# Side-chain replacements in an antibody Fv against a pyocin knob domain-containing protein

The target is a pyocin knob domain-containing protein from *Collinsella stercoris*.

Target sequence (residues named without a prefix): MKANEQKISLNDLTKTGLYTAFSPDNAPSEVKGSWVTVINIVLAGNVNFRSQILWSNNAAYGAYLRNCSSGSWSEWMRL

Starting Fv (heavy chain H: and light chain L:, each numbered sequentially): VH: EVQLVESGGGLVQPGGSLRLSCAASGFTVSGSFMHWVRQAPGKGLEWVAYIDLSDDDTSYADSVKGRFTISADTSKNTAYLQMNSLRAEDTAVYYCARFPGLLPILFGNEPTENRHYWGQGTLVTVSS VL: DIQMTQSPSSLSASVGDRVTITCRASQSISFFVAWYQQKPGKAPKLLIYSASTRASGVPSRFSGSRSGTDFTLTISSLQPEDFATYYCQQYGYPPWTFGQGTKVEIK

This is the structural model for those sequences.
């Protein structure tokens, strides 16, 4: 059984949707140990082109944006 | 099928030590969250600790900080709770548990992970 | 740390009654509340998560709700198998904490 039912990397979200995750991998480091809400957008069904908007349930951190282009993720940009 | 099986409980004197094990099957503990929750006889539930196995980050209840250590051996698919400097108030049934860390609340999709799993518990008695 | 103050500590009710159990969080925890049922000698069983979402296989007579920091578990028509102790839990902010429990006894 693969270890994919409890902990998630945000790099592994391959369907457009709204997600809430606890301390996911590949999130901004300052939101570690919190629940985050993530909007994951897959452009035209192609997982090599995705955008993610993220915010923590701790309002002090605000929101973040990153993009995947040709399979490579940008750094998180604080919005 | 996910199963969690605790072992290592028993009778121990105050100031003593025990190590509890939680053998997991049906999922790989590597890259997971694993928790310990305890229940003193006739009392309510108390969360004890968790470990994030992606980076070994840990969190502990104040009642056990400095005395208990949560860890895992991914090659054995097993989590552990090392309990030192045991006190009478540590007497409890100890459960290992897996709680969901991802809750999809998307545009009409069903949740992909919405289950909590508990072992059946192992009793630790701390008595002179 | 976030305290979950659960009430009542016990209650007696008849089959068919509407039962309400409440938990109050000591600070805002959003919707990160679970409710568990526990029968003697057994591990807790999840009933409700995310404050109001019923877990798979849980009968529709169980429901959860939130108003601010107050959370409610309702059993709309109590059945004989609902004799148990019920716990709330917050899991929004470590350390995660439980209410002290409510024992439901059927008359």
């Amino acid at each position: 059984m693969k270890a994919n039912e409890q902990k998630i990397s945000l790099n592994d979200l391959t369907k457009t949707g709204l997600y809430t995750a606890f301390s996911p991998d590949n999130a901004p480091s300052e939101v570690k140990g919190s629940w985050v809400t993530v909007i994951n957008i897959v452009l035209a069904g192609n997982v090599n082109f995705r955008s993610q908007i993220l915010w923590s349930n701790n309002a002090a951190y605000g929101a973040y944006l990153r993009n995947c282009s040709s399979g490579s993720w940008s750094e998180w940009m604080r919005l | 099928e996910v199963q969690l099986v605790e072992s290592g409980g028993g009778l121990v004197q105050p100031g003593g030590s025990l190590r509890l094990s939680c053998a997991a099957s049906g999922f790989t503990v590597s890259g997971s969250f694993m928790h310990w929750v305890r229940q003193a006889p006739g009392k309510g539930l108390e969360w004890v600790a968790y470990i994030d196995l992606s980076d070994d980050d840990t969190s502990y209840a104040d009642s056990v900080k400095g005395r208990f250590t949560i860890s895992a051996d991914t090659s054995k698919n097993t989590a552990y709770l090392q309990m030192n400097s045991l006190r009478a108030e540590d007497t409890a049934v100890y459960y290992c548990a897996r709680f969901p860390g991802l809750l999809p609340i998307l545009f009409g999709n069903e949740p992909t992970e919405n289950r909590h799993y508990w072992g059946q518990g192992t009793l630790v008695t701390v008595s002179s | 740390d976030i305290q979950m103050t659960q009430s009542p500590s016990s209650l007696s009710a008849s089959v068919g009654d509407r039962v309400t159990i409440t938990c109050r969080a000591s600070q805002s925890i959003s919707f990160f509340v679970a409710w568990y049922q526990q029968k003697p000698g057994k591990a807790p069983k999840l009933l409700i998560y995310s404050a109001s979402t019923r877990a798979s296989g849980v009968p529709s007579r169980f429901s959860g709700s939130r108003s601010g920091t107050d959370f409610t578990l309702t059993i709309s028509s109590l059945q004989p198998e609902d004799f148990a102790t019920y716990y709330c839990q917050q899991y929004g902010y470590p350390p995660w904490t439980f209410g002290q429990g409510t024992k439901v006894e059927i008359k």

All structures and outcomes here are computational predictions rather than measurements, and real binding may differ.

## H:Gly101Leu

The first step applies H:Gly101Leu in CDR-H3. The glycine's contacts are unknown because the starting design cannot be placed reliably on the target. For this binder, the replacement is predicted to be roughly binding-neutral. The leucine rests against Lys7 and Phe22, apparently to little benefit, and the starting sequence remains the working design.

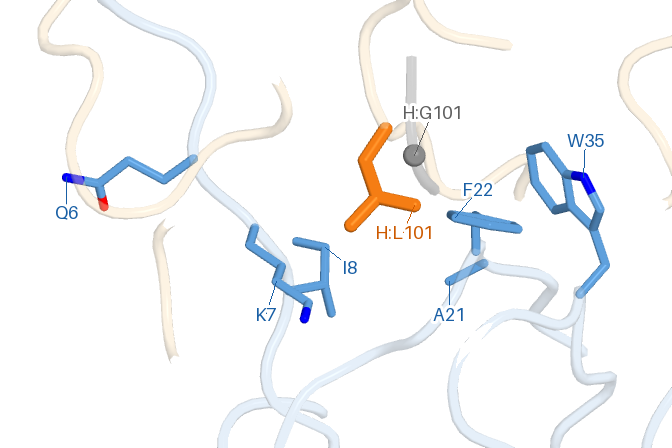
H:Gly101Leu near Lys7, Phe22 and Trp35, with the old side chain gray, the new one orange and target residues blue. The close-ups each come from a single predicted structure, whose polar contacts are dashed; the text goes by what most predictions agree on, which may be fewer bonds.

## H:Pro104Glu

H:Pro104Glu changes another CDR-H3 residue whose contacts are undefined. When it is applied, binding should strengthen. The glutamate lies against Thr20, and their backbones share a hydrogen bond. Proline lacks an amide hydrogen and restricts the backbone, so its removal may help the loop pair with this target strand. The replacement is kept.

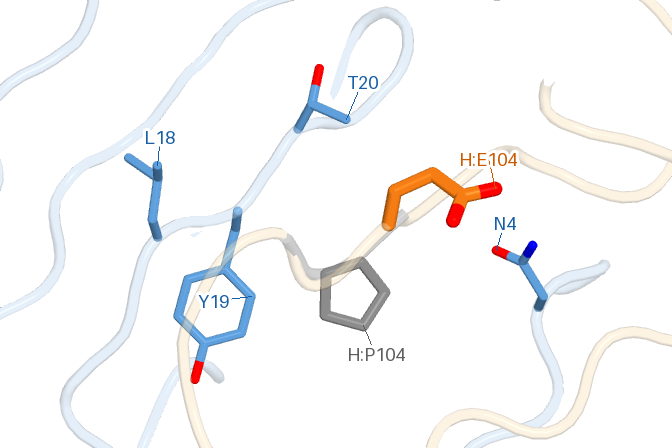
H:Pro104Glu beside Leu18, Tyr19 and Thr20.

## H:Gly101Asp and H:Leu102Phe

CDR-H3 is altered by H:Gly101Asp and H:Leu102Phe together. Beforehand, the glycine only grazes Trp35, and the leucine backbone hydrogen-bonds to Asn4. The binder's predicted grip tightens greatly, and both replacements are kept.

H:Asp101 forms a backbone-to-backbone hydrogen bond with Phe22, while H:Phe102 nestles among Ile8, Leu13, Tyr19 and Ala21. Glu5 gains contacts with H:Val2 and H:Phe27 and a salt bridge with H:Arg98. Strand pairing and coverage of a hydrophobic patch plausibly contribute, but this step cannot apportion the credit.

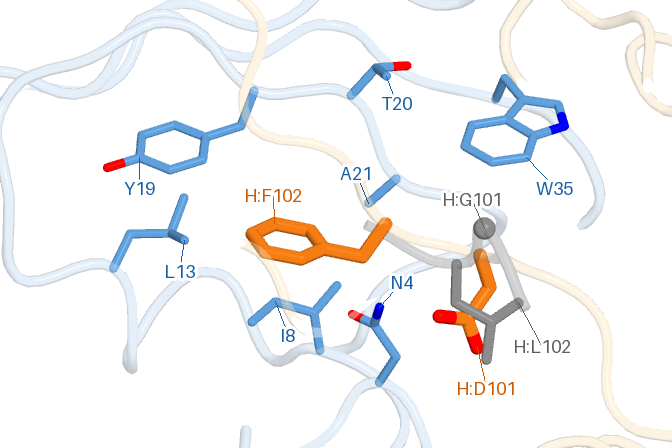
H:Gly101Asp and H:Leu102Phe with Ile8, Leu13, Tyr19, Ala21 and Trp35.

## H:Asp101Thr

H:Asp101Thr replaces the aspartate whose backbone pairs with Phe22. According to the structural model, it decreases binding. Threonine keeps that bond and adds packing against Phe22, while H:Arg115 gains contacts with Asn4 and Glu5, and H:Val2 leaves Glu5. These contacts do not readily explain the decline. Aspartate stays.

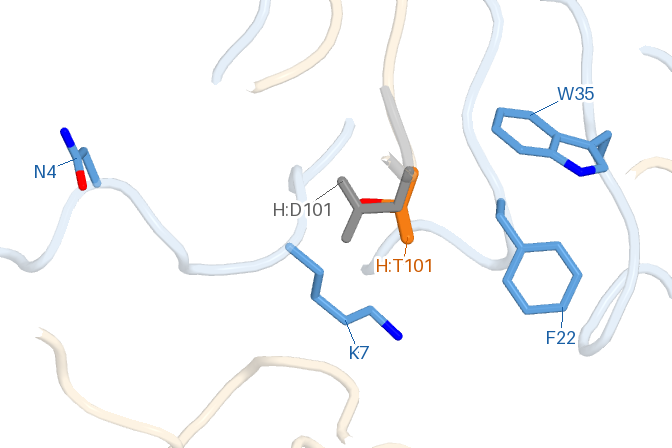
H:Asp101Thr near Asn4, Lys7, Phe22 and Trp35.

## H:Ser54Trp

H:Ser54Trp replaces a CDR-H2 serine that touches and hydrogen-bonds to Lys7. The variant is predicted to bind far less strongly than the working design and is dropped. No reliable binding arrangement emerges, perhaps because the bulky indole cannot fit where the small hydroxyl meets the lysine.

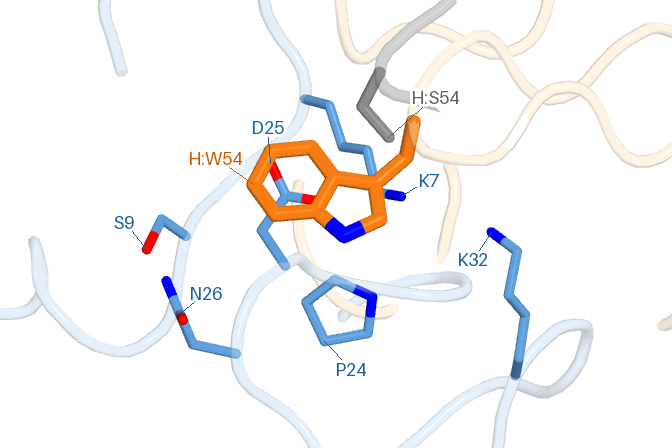
H:Ser54Trp overlaid on the earlier design's pose, near Lys7, Asp25 and Lys32.

## H:Asp52Glu

H:Asp52Glu lengthens a CDR-H2 acid that lies against Lys7 and forms salt bridges with both Lys7 and Lys32. Modeling suggests a large loss of affinity. Glutamate retains the Lys7 contacts but loses the Lys32 bridge and approaches the like-charged Asp25. The H:Ser54 bond to Lys7 and the L:Phe31 contact with Thr20 also disappear. The extra methylene probably misplaces the charge, and aspartate stays.

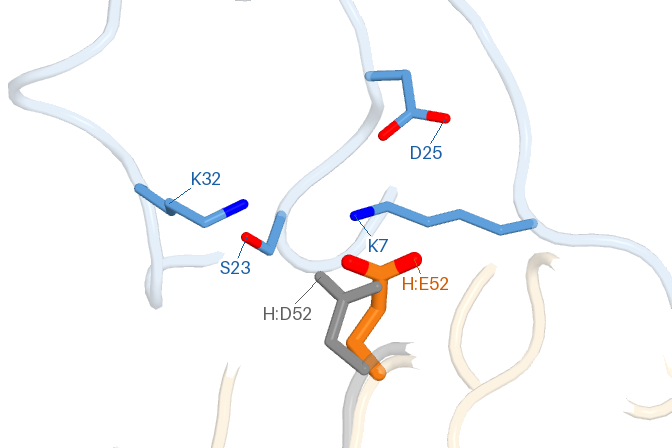
H:Asp52Glu among Lys7, Ser23, Asp25 and Lys32.

## H:Asp101Glu

H:Asp101Glu lengthens the CDR-H3 residue paired with Phe22. For this binder, it is expected to hinder binding and is not kept. The backbone bond survives, but Glu5 loses its packing with H:Val2 and H:Phe27 and its backbone hydrogen bond from H:Arg98. The longer side chain may disturb how the binder sits against the target's helix.

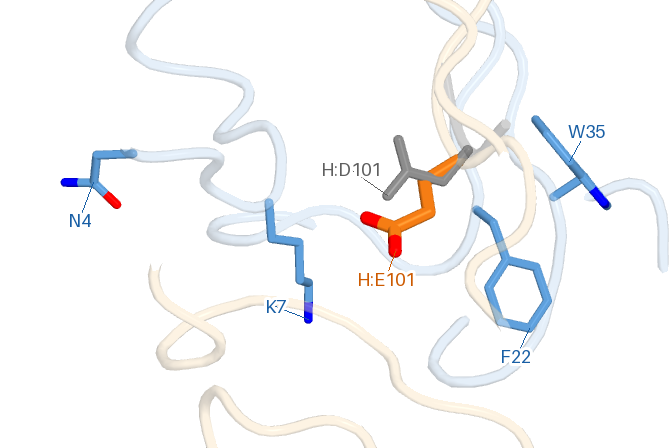
H:Asp101Glu near Asn4, Lys7, Phe22 and Trp35.

## H:Asp57Glu

H:Asp57Glu changes a CDR-H2 residue that rests against Lys32. When it is applied, binding should persist essentially unchanged. Glutamate makes the same contact, and neither acid forms a salt bridge, which may explain why length matters little here. The working design is unaltered.

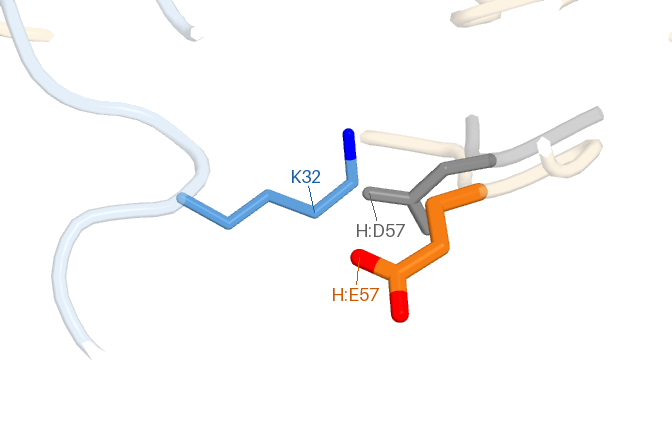
H:Asp57Glu beside Lys32.

## L:Tyr91Asn

CDR-L3 is altered by L:Tyr91Asn, at a tyrosine that lies against Trp35 and hydrogen-bonds to it through its backbone. The predicted grip loosens sharply. The variant cannot be placed reliably, possibly because the small amide cannot replace the aromatic surface that meets Trp35. Tyrosine stays.

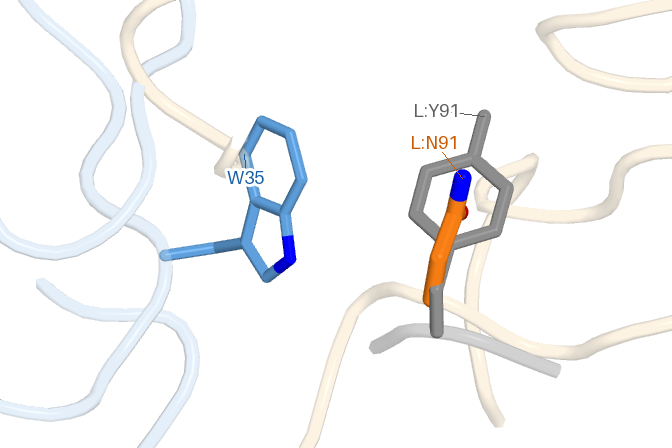
L:Tyr91Asn overlaid on the earlier design's pose, beside Trp35.

## H:Asp52Arg

H:Asp52Arg reverses the charge that bridges Lys7 and Lys32. According to the structural model, it decreases binding, and it is discarded. Arginine hydrogen-bonds to Ser23 and forms a salt bridge with Asp25, but sits near the positive Lys32. H:Gly31 and H:Phe33 lose contacts with Lys7, as does H:Val2 with Glu5. The new bonds may partly compensate, making the decline smaller than with glutamate.

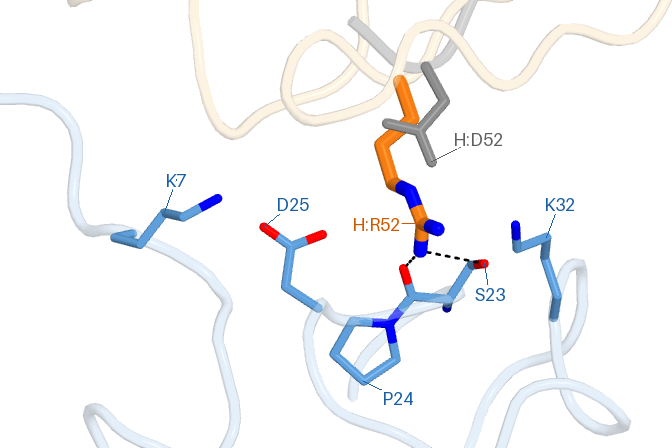
H:Asp52Arg among Lys7, Ser23, Asp25 and Lys32.

## L:Phe32Arg

L:Phe32Arg replaces a CDR-L1 ring that lies against Trp35. The modeled variant seems to bind less strongly than the working design and is set aside. Arginine still touches Trp35 and adds a hydrogen bond to Thr20, while H:Phe102 gains contacts with Phe22. However, Glu5 loses several contacts and H:Asp52 approaches Asp25, suggesting that the ring helps orient the whole Fv.

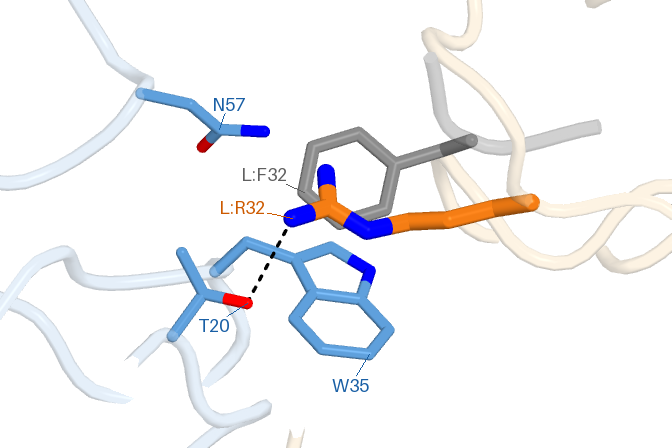
L:Phe32Arg near Thr20, Trp35 and Asn57.

## H:Asp57Phe

H:Asp57Phe substitutes a ring for the CDR-H2 acid resting against Lys32. Modeling suggests that the binder gains affinity, and the replacement joins the working design. Phenylalanine also contacts Lys32, although H:Val2 leaves Glu5. The ring probably covers the lysine's aliphatic stem better than either acid, and may attract its charge through a cation–π interaction.

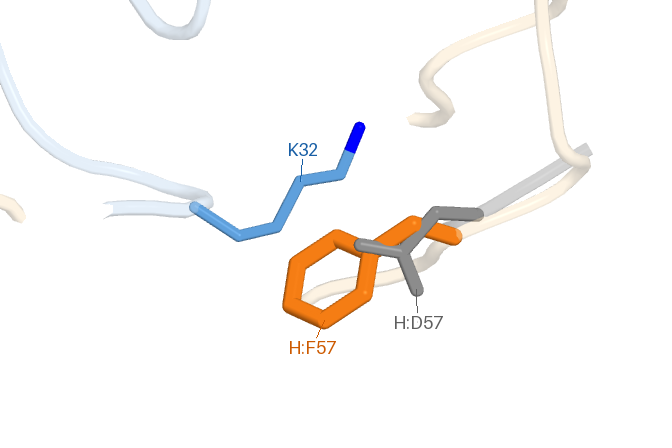
H:Asp57Phe beside Lys32.

## L:Phe32Arg in the H:Phe57 background

This step applies L:Phe32Arg to the updated working design, again removing a ring from Trp35. For this binder, it is predicted to hinder binding severely. Arginine contacts Thr20 and Trp35 as before, H:Phe57 reaches Gly33, and H:Leu103 reaches Ile8. However, H:Asp101 loses its Phe22 bond and H:Phe102 leaves Ile8 and Leu13. A displaced CDR-H3 is the likely cause, and the replacement is dropped.

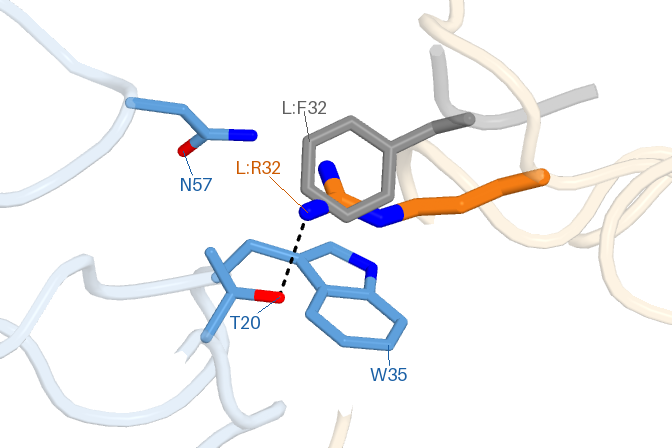
L:Phe32Arg with Thr20, Trp35 and Asn57.

## H:Asp101Glu and L:Phe32Arg

H:Asp101Glu and L:Phe32Arg alter residues that contact Phe22 and Trp35, respectively. When both are applied, binding should weaken greatly. Arginine still touches Trp35, but glutamate has no lasting target contact. H:Phe102 leaves Ile8 and Leu13, H:Leu103 meets Ile8 and Tyr19, and H:Glu104 pairs with the Thr20 backbone, suggesting that the loop has slipped along the strand. Each replacement is also unfavorable alone, and neither is kept.

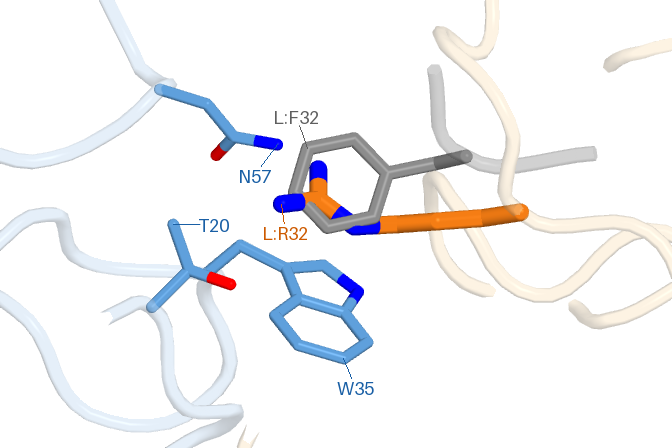
The L:Phe32Arg replacement near Thr20, Trp35 and Asn57.

## H:Asn114Thr

CDR-H3 is altered by H:Asn114Thr, at a position without persistent target contact. The predicted grip stays about as it was. Threonine likewise makes no stable contact, which probably explains the tolerance. Elsewhere, H:Glu110 gains a salt bridge with Lys15 and H:Arg115 loses a hydrogen bond to Asn4. Asparagine is retained.

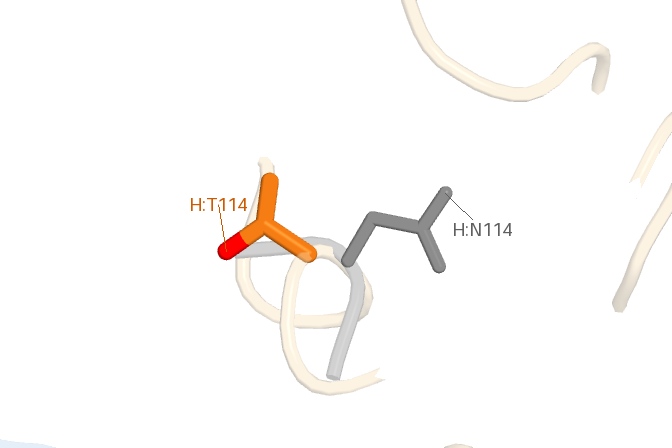
H:Asn114Thr, with no target residue close enough to draw.

## H:Asp52Asn

H:Asp52Asn neutralizes the acid bridging Lys7 and Lys32. According to the structural model, it greatly decreases binding, and no dependable placement remains. Because asparagine is nearly the same shape as aspartate, the lost charge is the likely cause. Aspartate stays.

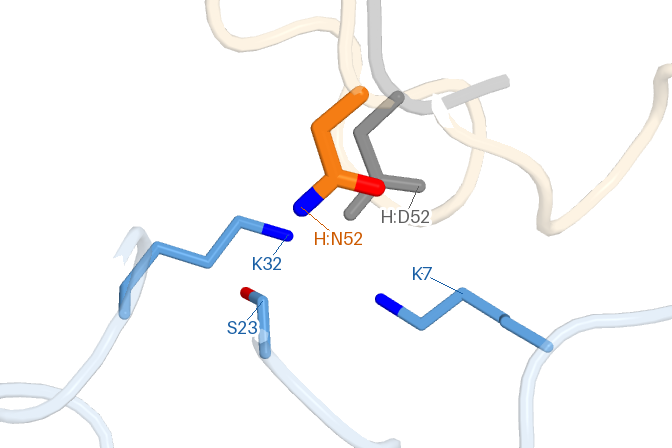
H:Asp52Asn overlaid on the earlier design's pose, near Lys7, Ser23 and Lys32.

## H:Thr112Ile and L:Phe32Arg

H:Thr112Ile changes a CDR-H3 residue with no stable target contact, while L:Phe32Arg removes a ring from Trp35. The modeled variant seems to bind far less strongly than the working design and is discarded. Isoleucine finds no lasting partner, and arginine contacts Thr20 and Trp35. H:Leu103 and H:Glu104 gain contacts, but H:Arg98 loses its Glu5 salt bridge, H:Asp101 its Phe22 bond and H:Phe102 its Ile8 contact. L:Phe32Arg alone causes a similar decline, so it probably suffices to explain this one.

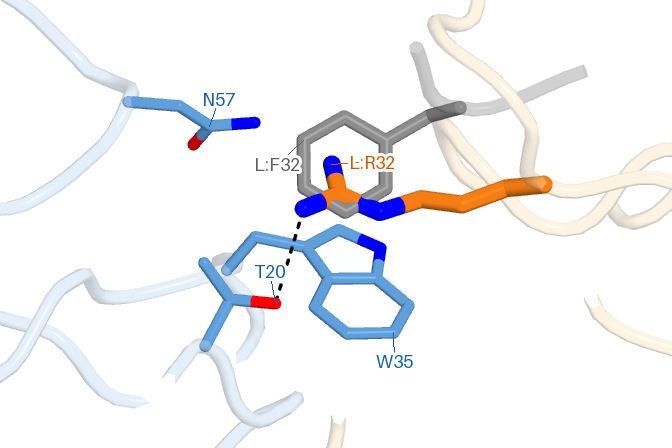
L:Phe32Arg alongside Thr20, Trp35 and Asn57.

## H:Phe102Ile

H:Phe102Ile replaces the CDR-H3 ring seated among Ile8, Leu13, Tyr19 and Ala21. Modeling suggests that the binder roughly retains its affinity. Isoleucine instead touches Asn4 and Glu5 and takes over the Phe22 backbone bond from H:Asp101. H:Leu103 loses its Thr20 bond but reaches Asn4 and Ile8, so a rearranged loop may compensate for the missing ring. Phenylalanine is retained.

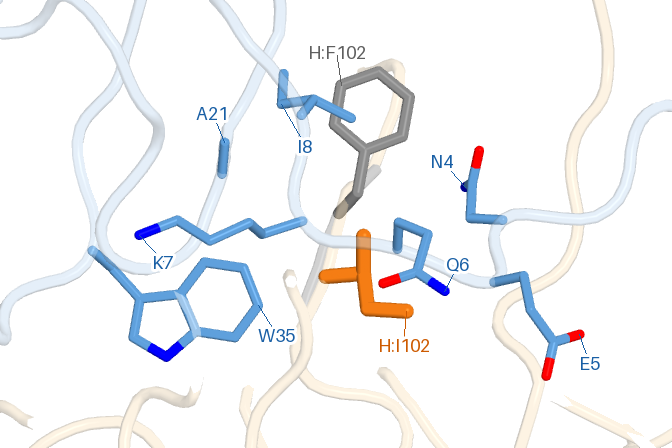
H:Phe102Ile near Asn4, Glu5, Ile8 and Ala21.

## The design with H:Asp57Phe, H:Gly101Asp, H:Leu102Phe and H:Pro104Glu

The best design overall carries these four replacements. It is predicted to bind far better than the starting Fv, with moderate confidence in its interface.

Final sequence: VH: EVQLVESGGGLVQPGGSLRLSCAASGFTVSGSFMHWVRQAPGKGLEWVAYIDLSDDFTSYADSVKGRFTISADTSKNTAYLQMNSLRAEDTAVYYCARFPDFLEILFGNEPTENRHYWGQGTLVTVSS VL: DIQMTQSPSSLSASVGDRVTITCRASQSISFFVAWYQQKPGKAPKLLIYSASTRASGVPSRFSGSRSGTDFTLTISSLQPEDFATYYCQQYGYPPWTFGQGTKVEIK

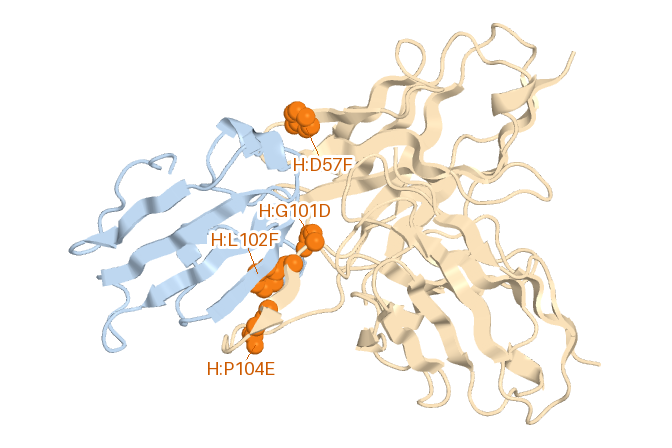
The whole final complex, with the target pale blue, the binder pale orange and side chains that differ from the start as orange spheres.

The predictions favor a CDR-H3 that runs along the target strand from Leu18 to Phe22, pairing through the backbones of H:Asp101, H:Leu103, H:Ile105 and H:Leu106. Aspartate is preferred to threonine or glutamate at H:101, and glutamate to proline at H:104. At H:102, phenylalanine covers the hydrophobic patch around Ile8, although isoleucine does about as well in a different arrangement. Nearby, H:Arg98 pairs with Glu5 on the target's helix.

In CDR-H2, the predictions favor both the charge and the short reach of aspartate at H:52, between Lys7 and Lys32. They also prefer a small serine at H:54 and an aromatic ring over an acid at H:57. In the light chain, they favor aromatic residues at L:32 and L:91 against Trp35. They argue against lengthening, neutralizing or reversing the charge of H:Asp52, placing a bulky tryptophan at H:54, or exchanging either ring at Trp35 for the polar side chains tried.